# Fitting a minibinder to a secreted actinomycete protein

The starting design was a helical minibinder of 93 residues, set against a secreted protein from Actinomycetes. The effects that follow, like the structures behind them, are unverified predictions from a structural model.

Target sequence: MRKVTRLRRLGLVSAAVALGLATTPVAAYADGYDTPRSATVDGAGSTYAAGKAAAEQRARAAVLAVGHDCTPGQYDTFLTYMSPGGGTWVFRSTHQAMCVD

Starting binder: NAAIEQLKYIARFKKENAKSEEDREFYQELIDLLEKGDPEGVVERLAEKHGEDADYEPGSEAYREVFKKVLRKELEIGDEFADILFDQLFVNQ

Structure prediction before any mutation:
Amino acid sequence: MRKVTRLRRLGLVSAAVALGLATTPVAAYADGYDTPRSATVDGAGSTYAAGKAAAEQRARAAVLAVGHDCTPGQYDTFLTYMSPGGGTWVFRSTHQAMCVD
Amino acid sequence: NAAIEQLKYIARFKKENAKSEEDREFYQELIDLLEKGDPEGVVERLAEKHGEDADYEPGSEAYREVFKKVLRKELEIGDEFADILFDQLFVNQ
């Protein structure tokens, strides 16, 4: 399917090609993923990895609470606080995705 | 200096999770500079990696902007936290 027919706007050309090479390009999603949604949410954890994952998981959950079925999208996540002893890590994540209404 | 220790924690995490030996060596270099109390050296190395110019007076606003930019790019540190770290490292000594 090279004609992978209507690759989406997510489909940068650097992504593509179909069948047999399967690398789904970026824009493998079908029609109907037309509604942009986003959420910005804080998350915290006792380690860097836990705090980052918490922020991103919560941001995804917030997007899915409205959209239900959404592309994987993108995350912009950054550290907003770390306790001097390293025991608390707080991140803020903005998640953006294209969803089906 | 709390800022030095906080940056060391962050750099150690990045080293432990680096996917290549080059990246692990880079983060170790940052850790070594921080252990020597050389945050200016950290800024110089980060600026070199990210194509930024760090030839400003430490503590100046231009130096602050370079610091924040490279911390966000390499360490994923947000601007507010980077400003707190900057003040502790270069202003409120």

The binder's first helix carried Gln6, Tyr9 and Ile10 onto a patch around the target's Met82 and Trp89, while its Phe13 and Lys14 reached the target's helical Tyr48. Arg72, in the fourth helix, met the target's Asp76 and Phe78. In the loop beyond, Glu76 and Gly78 formed backbone hydrogen bonds with Leu79 of a target strand, and Phe81, in the fifth helix, lay along that strand.

Each mutant carried replacements in the binder and was compared with the incumbent, the best design up to that point.

## The strand edge and the first helix

The first mutant changed glutamate 76 to lysine and phenylalanine 81 to glutamine, and the prediction was much weaker binding. No reliable complex emerged. Glu76 had hydrogen-bonded to the target's Tyr48 and paired with its Lys52, while Phe81 had covered target residues Leu79 through Met82. Either the charge reversal or the loss of the ring could have been responsible.

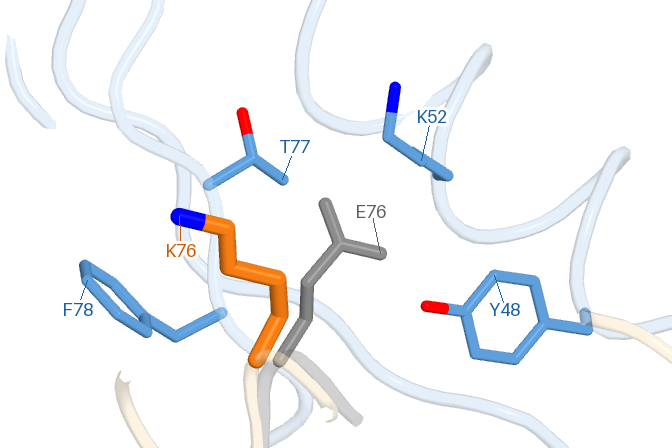
Glutamate 76 to lysine near target Tyr48 and Lys52, with the old side chain gray, the new one orange and target residues blue. Throughout, dashed lines are the polar contacts of just the one model drawn; the text goes by what most predictions agree on, which may be fewer bonds.

Changing tyrosine 9 to glutamate, isoleucine 10 to histidine and phenylalanine 13 to leucine likely made a looser binder than the incumbent. Its placement became uncertain. Tyr9 and Ile10 had both rested against the target's Met82 and Trp89, and Phe13 against its Tyr48. Bringing charge and polarity to this greasy surface may have been costly.

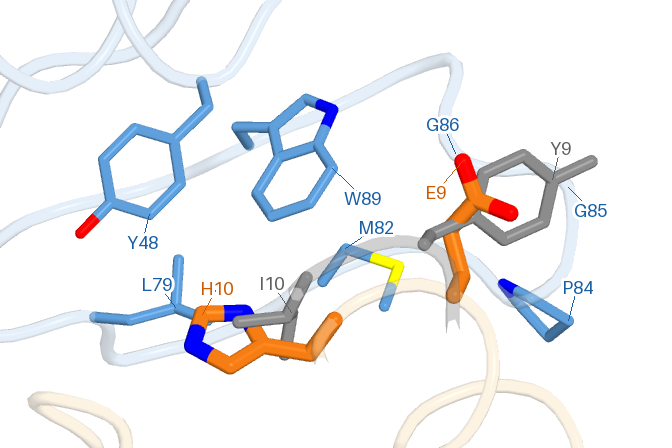
Tyrosine 9 to glutamate and isoleucine 10 to histidine, beside target Met82 and Trp89.

For glycine 78 to valine with phenylalanine 81 to valine, the model indicated weakened affinity. Val78 touched the target's Phe78 but lacked glycine's backbone bond to target Leu79. Val81 reached only Thr80 and Met82 of the strand, and the first helix's contacts rearranged. The loop and ring together had apparently held the strand more fully.

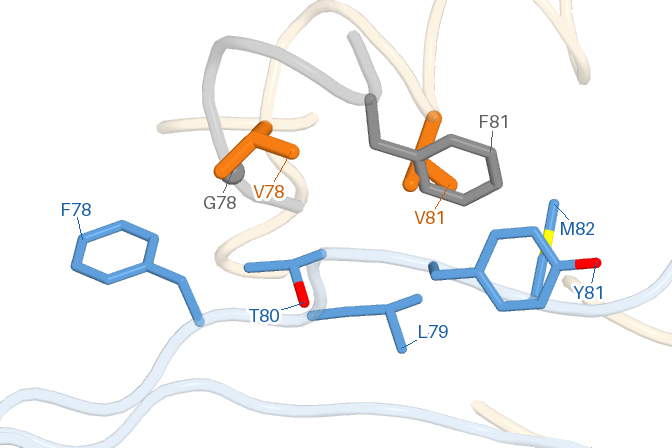
Glycine 78 to valine and phenylalanine 81 to valine, along target Phe78 through Met82.

With the incumbent as baseline, lysine 14 to methionine and phenylalanine 81 to histidine sharply lowered predicted affinity. The binder found no dependable position. Methionine could not reproduce lysine's hydrogen bond to the target's Tyr48, and histidine offered the strand a smaller, more polar ring. Every replacement of Phe81 had accompanied a loss, though never in isolation.

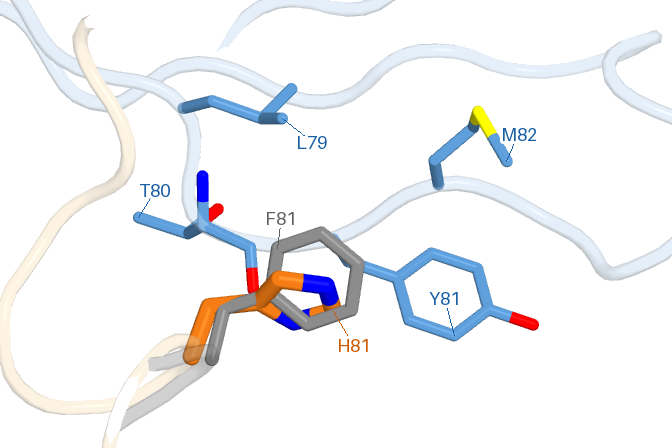
Phenylalanine 81 to histidine, against target Leu79 through Met82.

The expectation for tyrosine 9 to tryptophan with isoleucine 10 to phenylalanine was much weaker binding. The model could not settle on a complex. Both original residues had bordered the target's Met82 and Trp89, so enlarging them together may have overfilled the space, even though both remained hydrophobic.

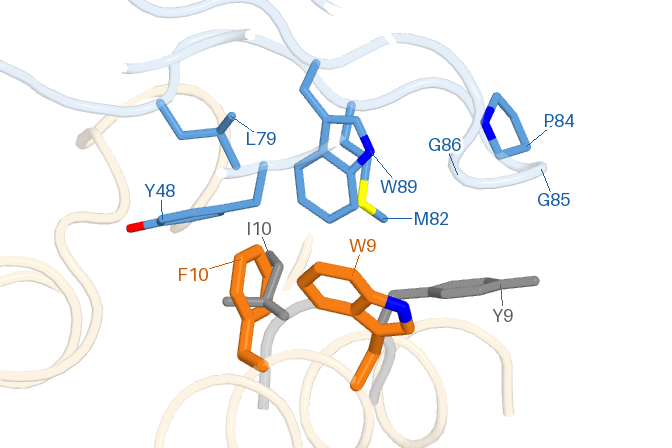
Tyrosine 9 to tryptophan and isoleucine 10 to phenylalanine, near target Met82 and Trp89.

Phenylalanine 13 to leucine, combined with arginine 72 to methionine, likely loosened binding greatly. The docking was again uncertain. The pair removed a ring from beside the target's Tyr48 and the charge that had paired with its Asp76; their separate costs were unknown.

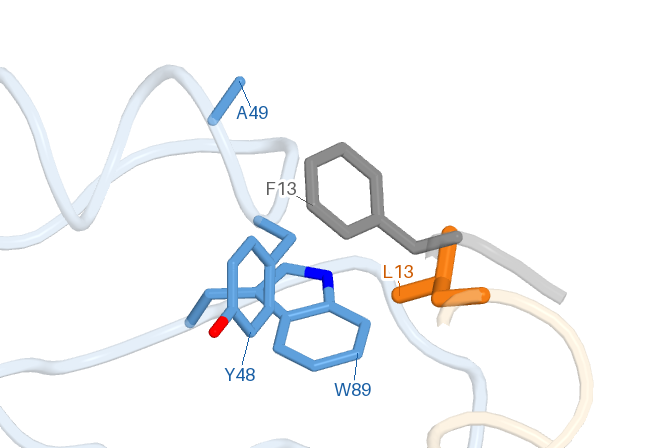
Phenylalanine 13 to leucine, near target Tyr48, Ala49 and Trp89.

## The surfaces around target Trp89 and Tyr48

For isoleucine 10 to valine with leucine 75 to tryptophan, the model indicated improved affinity. Val10 kept contact with the target's Trp89 but withdrew from its Leu79 and Met82, and the binder's Ile77 now leaned on that leucine. Leu75 had only grazed the target's Tyr48, whereas Trp75 hydrogen-bonded to it through the backbone. The pair may have seated the binder more snugly, and this mutant became the incumbent.

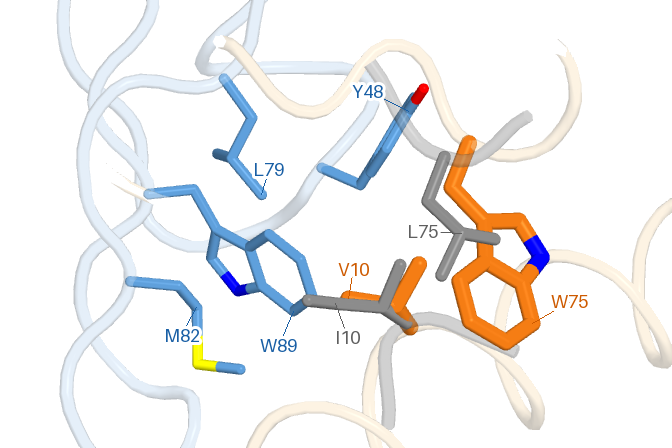
Isoleucine 10 to valine and leucine 75 to tryptophan, with target Tyr48, Leu79, Met82 and Trp89.

Against this baseline, tyrosine 9 to leucine and glycine 78 to serine kept predicted affinity about level. Leu9 retained the target's Met82 and Trp89 but lost the loop at Gly85 and Gly86, including a hydrogen bond. Ser78 added a hydrogen bond to the backbone of target Leu79 and touched target Thr80. Loss and gain may have cancelled, and neither replacement was retained here.

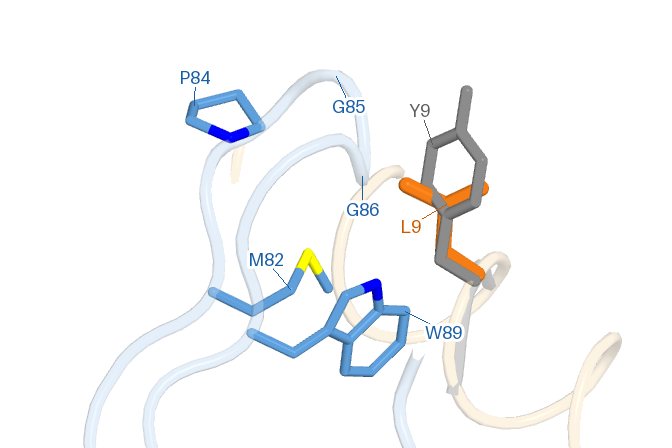
Tyrosine 9 to leucine, beside target Met82, Gly85 and Trp89.

Lysine 14 to leucine with isoleucine 77 to phenylalanine was expected to weaken binding greatly. Leu14 no longer held the target's Tyr48, while Phe77 merely preserved the contact with target Leu79. Tyr9 also lost its bond to target Gly85, and Phe13 left target Ala49, suggesting a less well seated first helix.

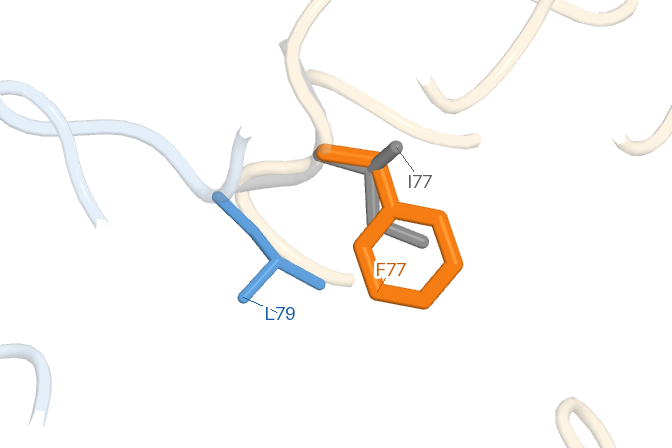
Isoleucine 77 to phenylalanine, next to target Leu79.

Lysine 14 to leucine, this time with arginine 72 to leucine, likely made a far looser binder. Again Leu14 missed the target's Tyr48 and Phe13 lost its Ala49. Leu72 scarcely reached the target's Phe78, against which arginine had lain. Both leucines seemed too short for their tasks.

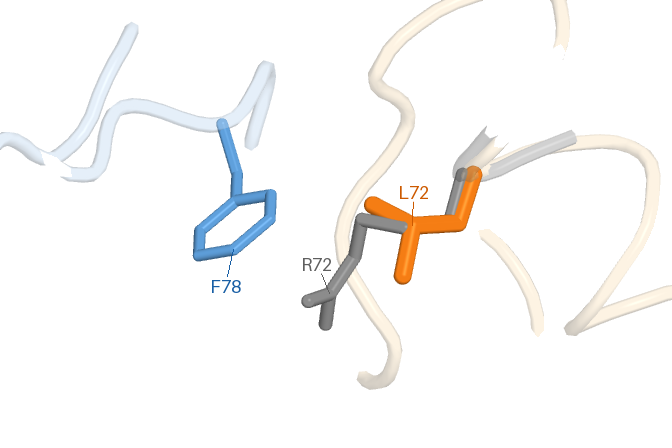
Arginine 72 to leucine, next to target Phe78.

## The loop along the target strand

For valine 10 to isoleucine with glycine 78 to leucine, the model indicated a steep fall in affinity. It produced no trustworthy complex. Isoleucine had already been accommodated beside the target's Trp89 in the starting design, so suspicion fell on Leu78, whose bulk may have obstructed backbone pairing with target Leu79.

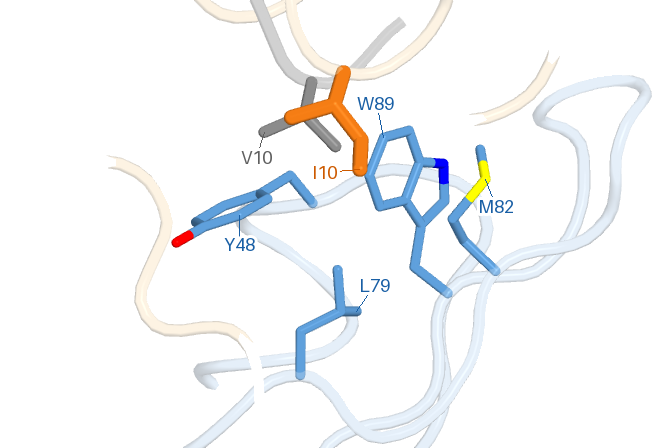
Valine 10 to isoleucine, among target Leu79, Met82 and Trp89.

Measured against the incumbent's prediction, arginine 72 to valine and glutamate 76 to glutamine lowered expected affinity sharply. Val72 still touched the target's Phe78, and Gln76 kept the hydrogen bonds to its Tyr48 and Leu79. However, the salt bridge to target Lys52 vanished, the binder shifted, and Ile77 left target Leu79. Removing both charges may have let the loop slip.

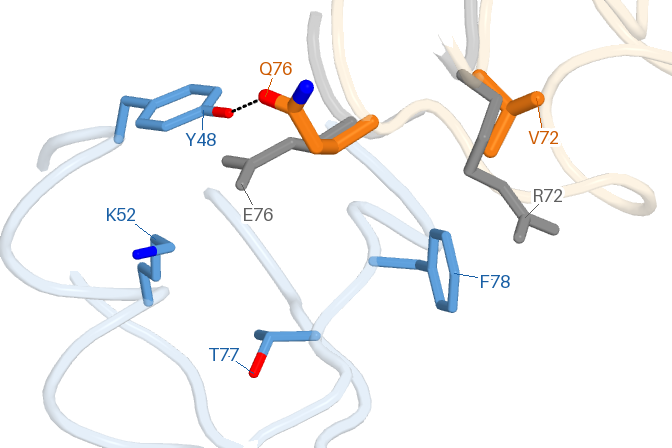
Arginine 72 to valine and glutamate 76 to glutamine, near target Tyr48, Lys52 and Phe78.

The prediction for glutamate 76 to arginine with glycine 78 to serine was stronger binding. Arg76 abandoned the target's Tyr48 and Lys52 for a salt bridge with its Asp76 and contact with its Phe78; arginine's flat, charged tip suits an acid beside an aromatic ring. Ser78 reached target Thr80, and both backbone bonds to target Leu79 survived. Although Trp75 lost its bond to target Tyr48 and Phe13 left target Ala49, this mutant became the incumbent.

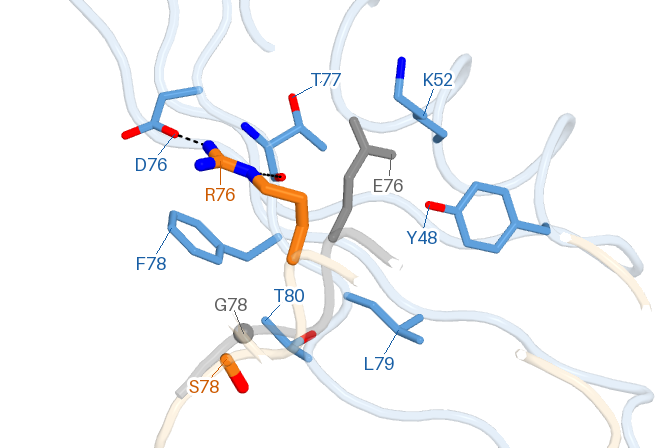
Glutamate 76 to arginine and glycine 78 to serine, with target Lys52, Asp76, Phe78 and Thr80.

Phenylalanine 13 to histidine with arginine 76 to histidine likely made the binder looser. His13 still met the target's Tyr48, but His76 kept only the backbone bond to its Leu79. Shorter and mostly uncharged, histidine missed target Asp76 and Phe78, a plausible cost despite an added bond from Ser78 to the strand.

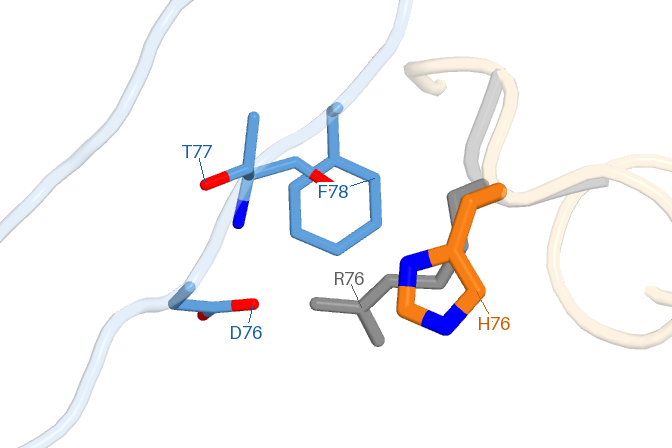
Arginine 76 to histidine, near target Asp76, Thr77 and Phe78.

## The face of the first helix

For phenylalanine 13 to tyrosine, lysine 14 to phenylalanine and isoleucine 77 to valine, the model indicated improved affinity. Tyr13 covered the target's Ala49 as well as Tyr48, and Phe14 settled against Tyr48, which lysine had by now only brushed. Val77 loosened its hold on target Leu79, but Trp75 regained its bond to target Tyr48 and Ser78 added one to the strand. Surrounding the target's ring with aromatic partners probably helped, and all three replacements entered the incumbent.

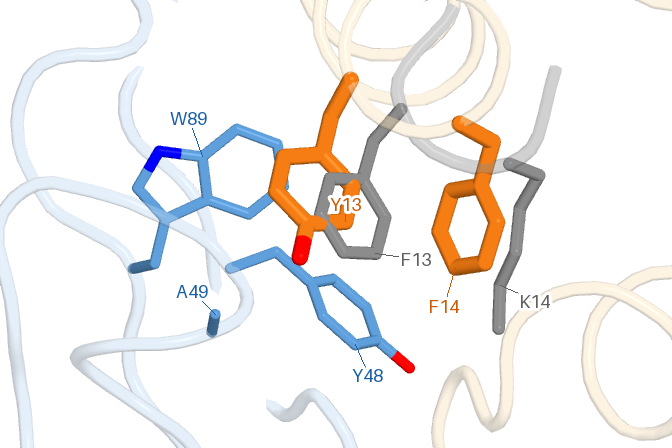
Phenylalanine 13 to tyrosine and lysine 14 to phenylalanine, around target Tyr48 and Ala49.

From this baseline, tyrosine 9 to phenylalanine and phenylalanine 14 to isoleucine greatly lowered predicted affinity. Phe9 kept the same neighbors but, lacking a hydroxyl, lost the bond to the target's Gly85. Ile14 fell away from target Tyr48, and Trp75 lost its bond there. As with leucine earlier, hydrophobicity at position 14 seemed insufficient without reach.

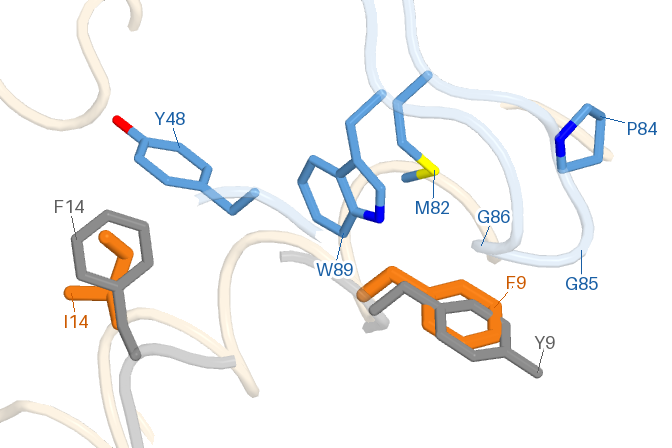
Tyrosine 9 to phenylalanine and phenylalanine 14 to isoleucine, with target Tyr48, Gly85 and Trp89.

Phenylalanine 14 to lysine with arginine 76 to glutamate was expected to weaken binding greatly. Both restored residues hydrogen-bonded to the target's Tyr48, and Glu76 recovered its salt bridge to target Lys52. These polar links apparently could not make up for the aromatic contact of Phe14 and the hold of Arg76 on target Asp76, Thr77 and Phe78.

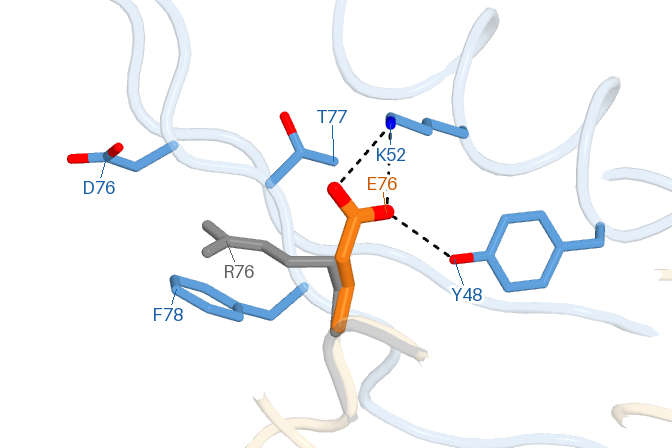
Arginine 76 to glutamate, among target Tyr48, Lys52, Asp76 and Phe78.

Phenylalanine 14 to lysine with lysine 49 to arginine likely gave a looser binder. Position 49, in the binder's third helix, had no lasting target contact in either form. Lys14 touched and hydrogen-bonded to the target's Tyr48, but Trp75 lost its bond there. This pointed to a preference for Phe14, and the larger loss in the preceding mutant suggested that Arg76 mattered too.

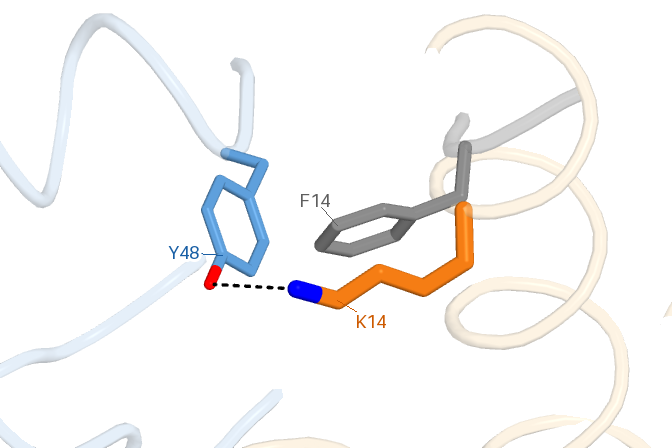
Phenylalanine 14 to lysine, beside target Tyr48.

For tyrosine 9 to histidine with valine 10 to isoleucine, the model indicated essentially unchanged affinity. His9 kept tyrosine's neighbors and hydrogen-bonded to the backbone of the target's Pro84 instead of Gly85. Ile10 again reached target Leu79 and Met82 alongside Trp89. The extra contact brought no evident net gain, and the incumbent stood.

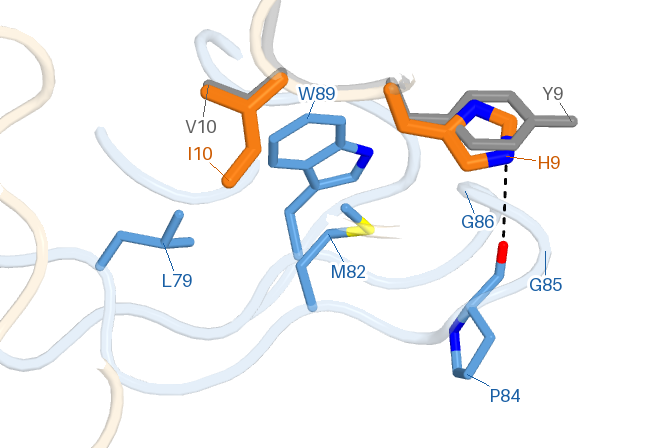
Tyrosine 9 to histidine and valine 10 to isoleucine, with target Met82, Pro84, Gly85 and Trp89.

## What the target wants from a binder

The best design carried Val10, Tyr13, Phe14, Trp75, Arg76, Val77 and Ser78. It was predicted to bind far better than the starting design, with a confidently modelled interface.

Final binder: NAAIEQLKYVARYFKENAKSEEDREFYQELIDLLEKGDPEGVVERLAEKHGEDADYEPGSEAYREVFKKVLRKEWRVSDEFADILFDQLFVNQ

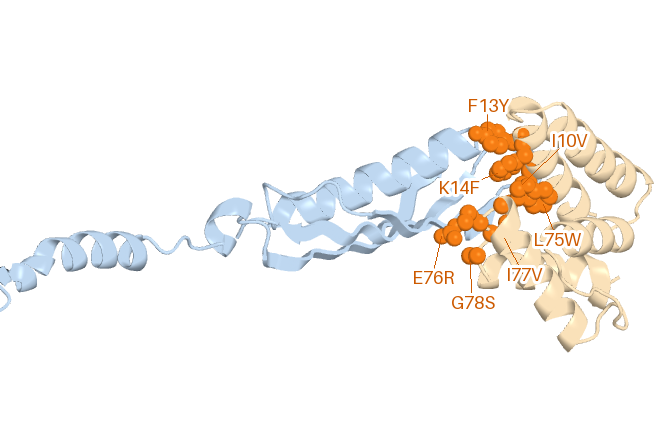
The final complex, with the target pale blue, the binder pale orange and side chains differing from the start as orange spheres.

Because replacements came in groups, individual preferences remained inferences. Around the target's Tyr48, the predictions favored aromatic residues at binder positions 13 and 14, supported by the backbone bond from Trp75. Along the target strand, they favored backbone pairing with Leu79, an arginine at binder position 76 to engage target Asp76 and Phe78, and a small residue such as serine at binder position 78. Arg72 and Phe81 appeared worth keeping, since every mutant that altered either fared worse.

Near the target's Met82 and Trp89, the predictions favored valine or isoleucine at binder position 10 and tyrosine at 9, with histidine or leucine tolerated in particular combinations. Gln6 supplied a further bond to the backbone of target Met82. The models argued against enlarging binder positions 9 and 10 together or making both strongly polar, against branched aliphatic residues at 14 or 78, and against giving up the broad hydrophobic ring at 81.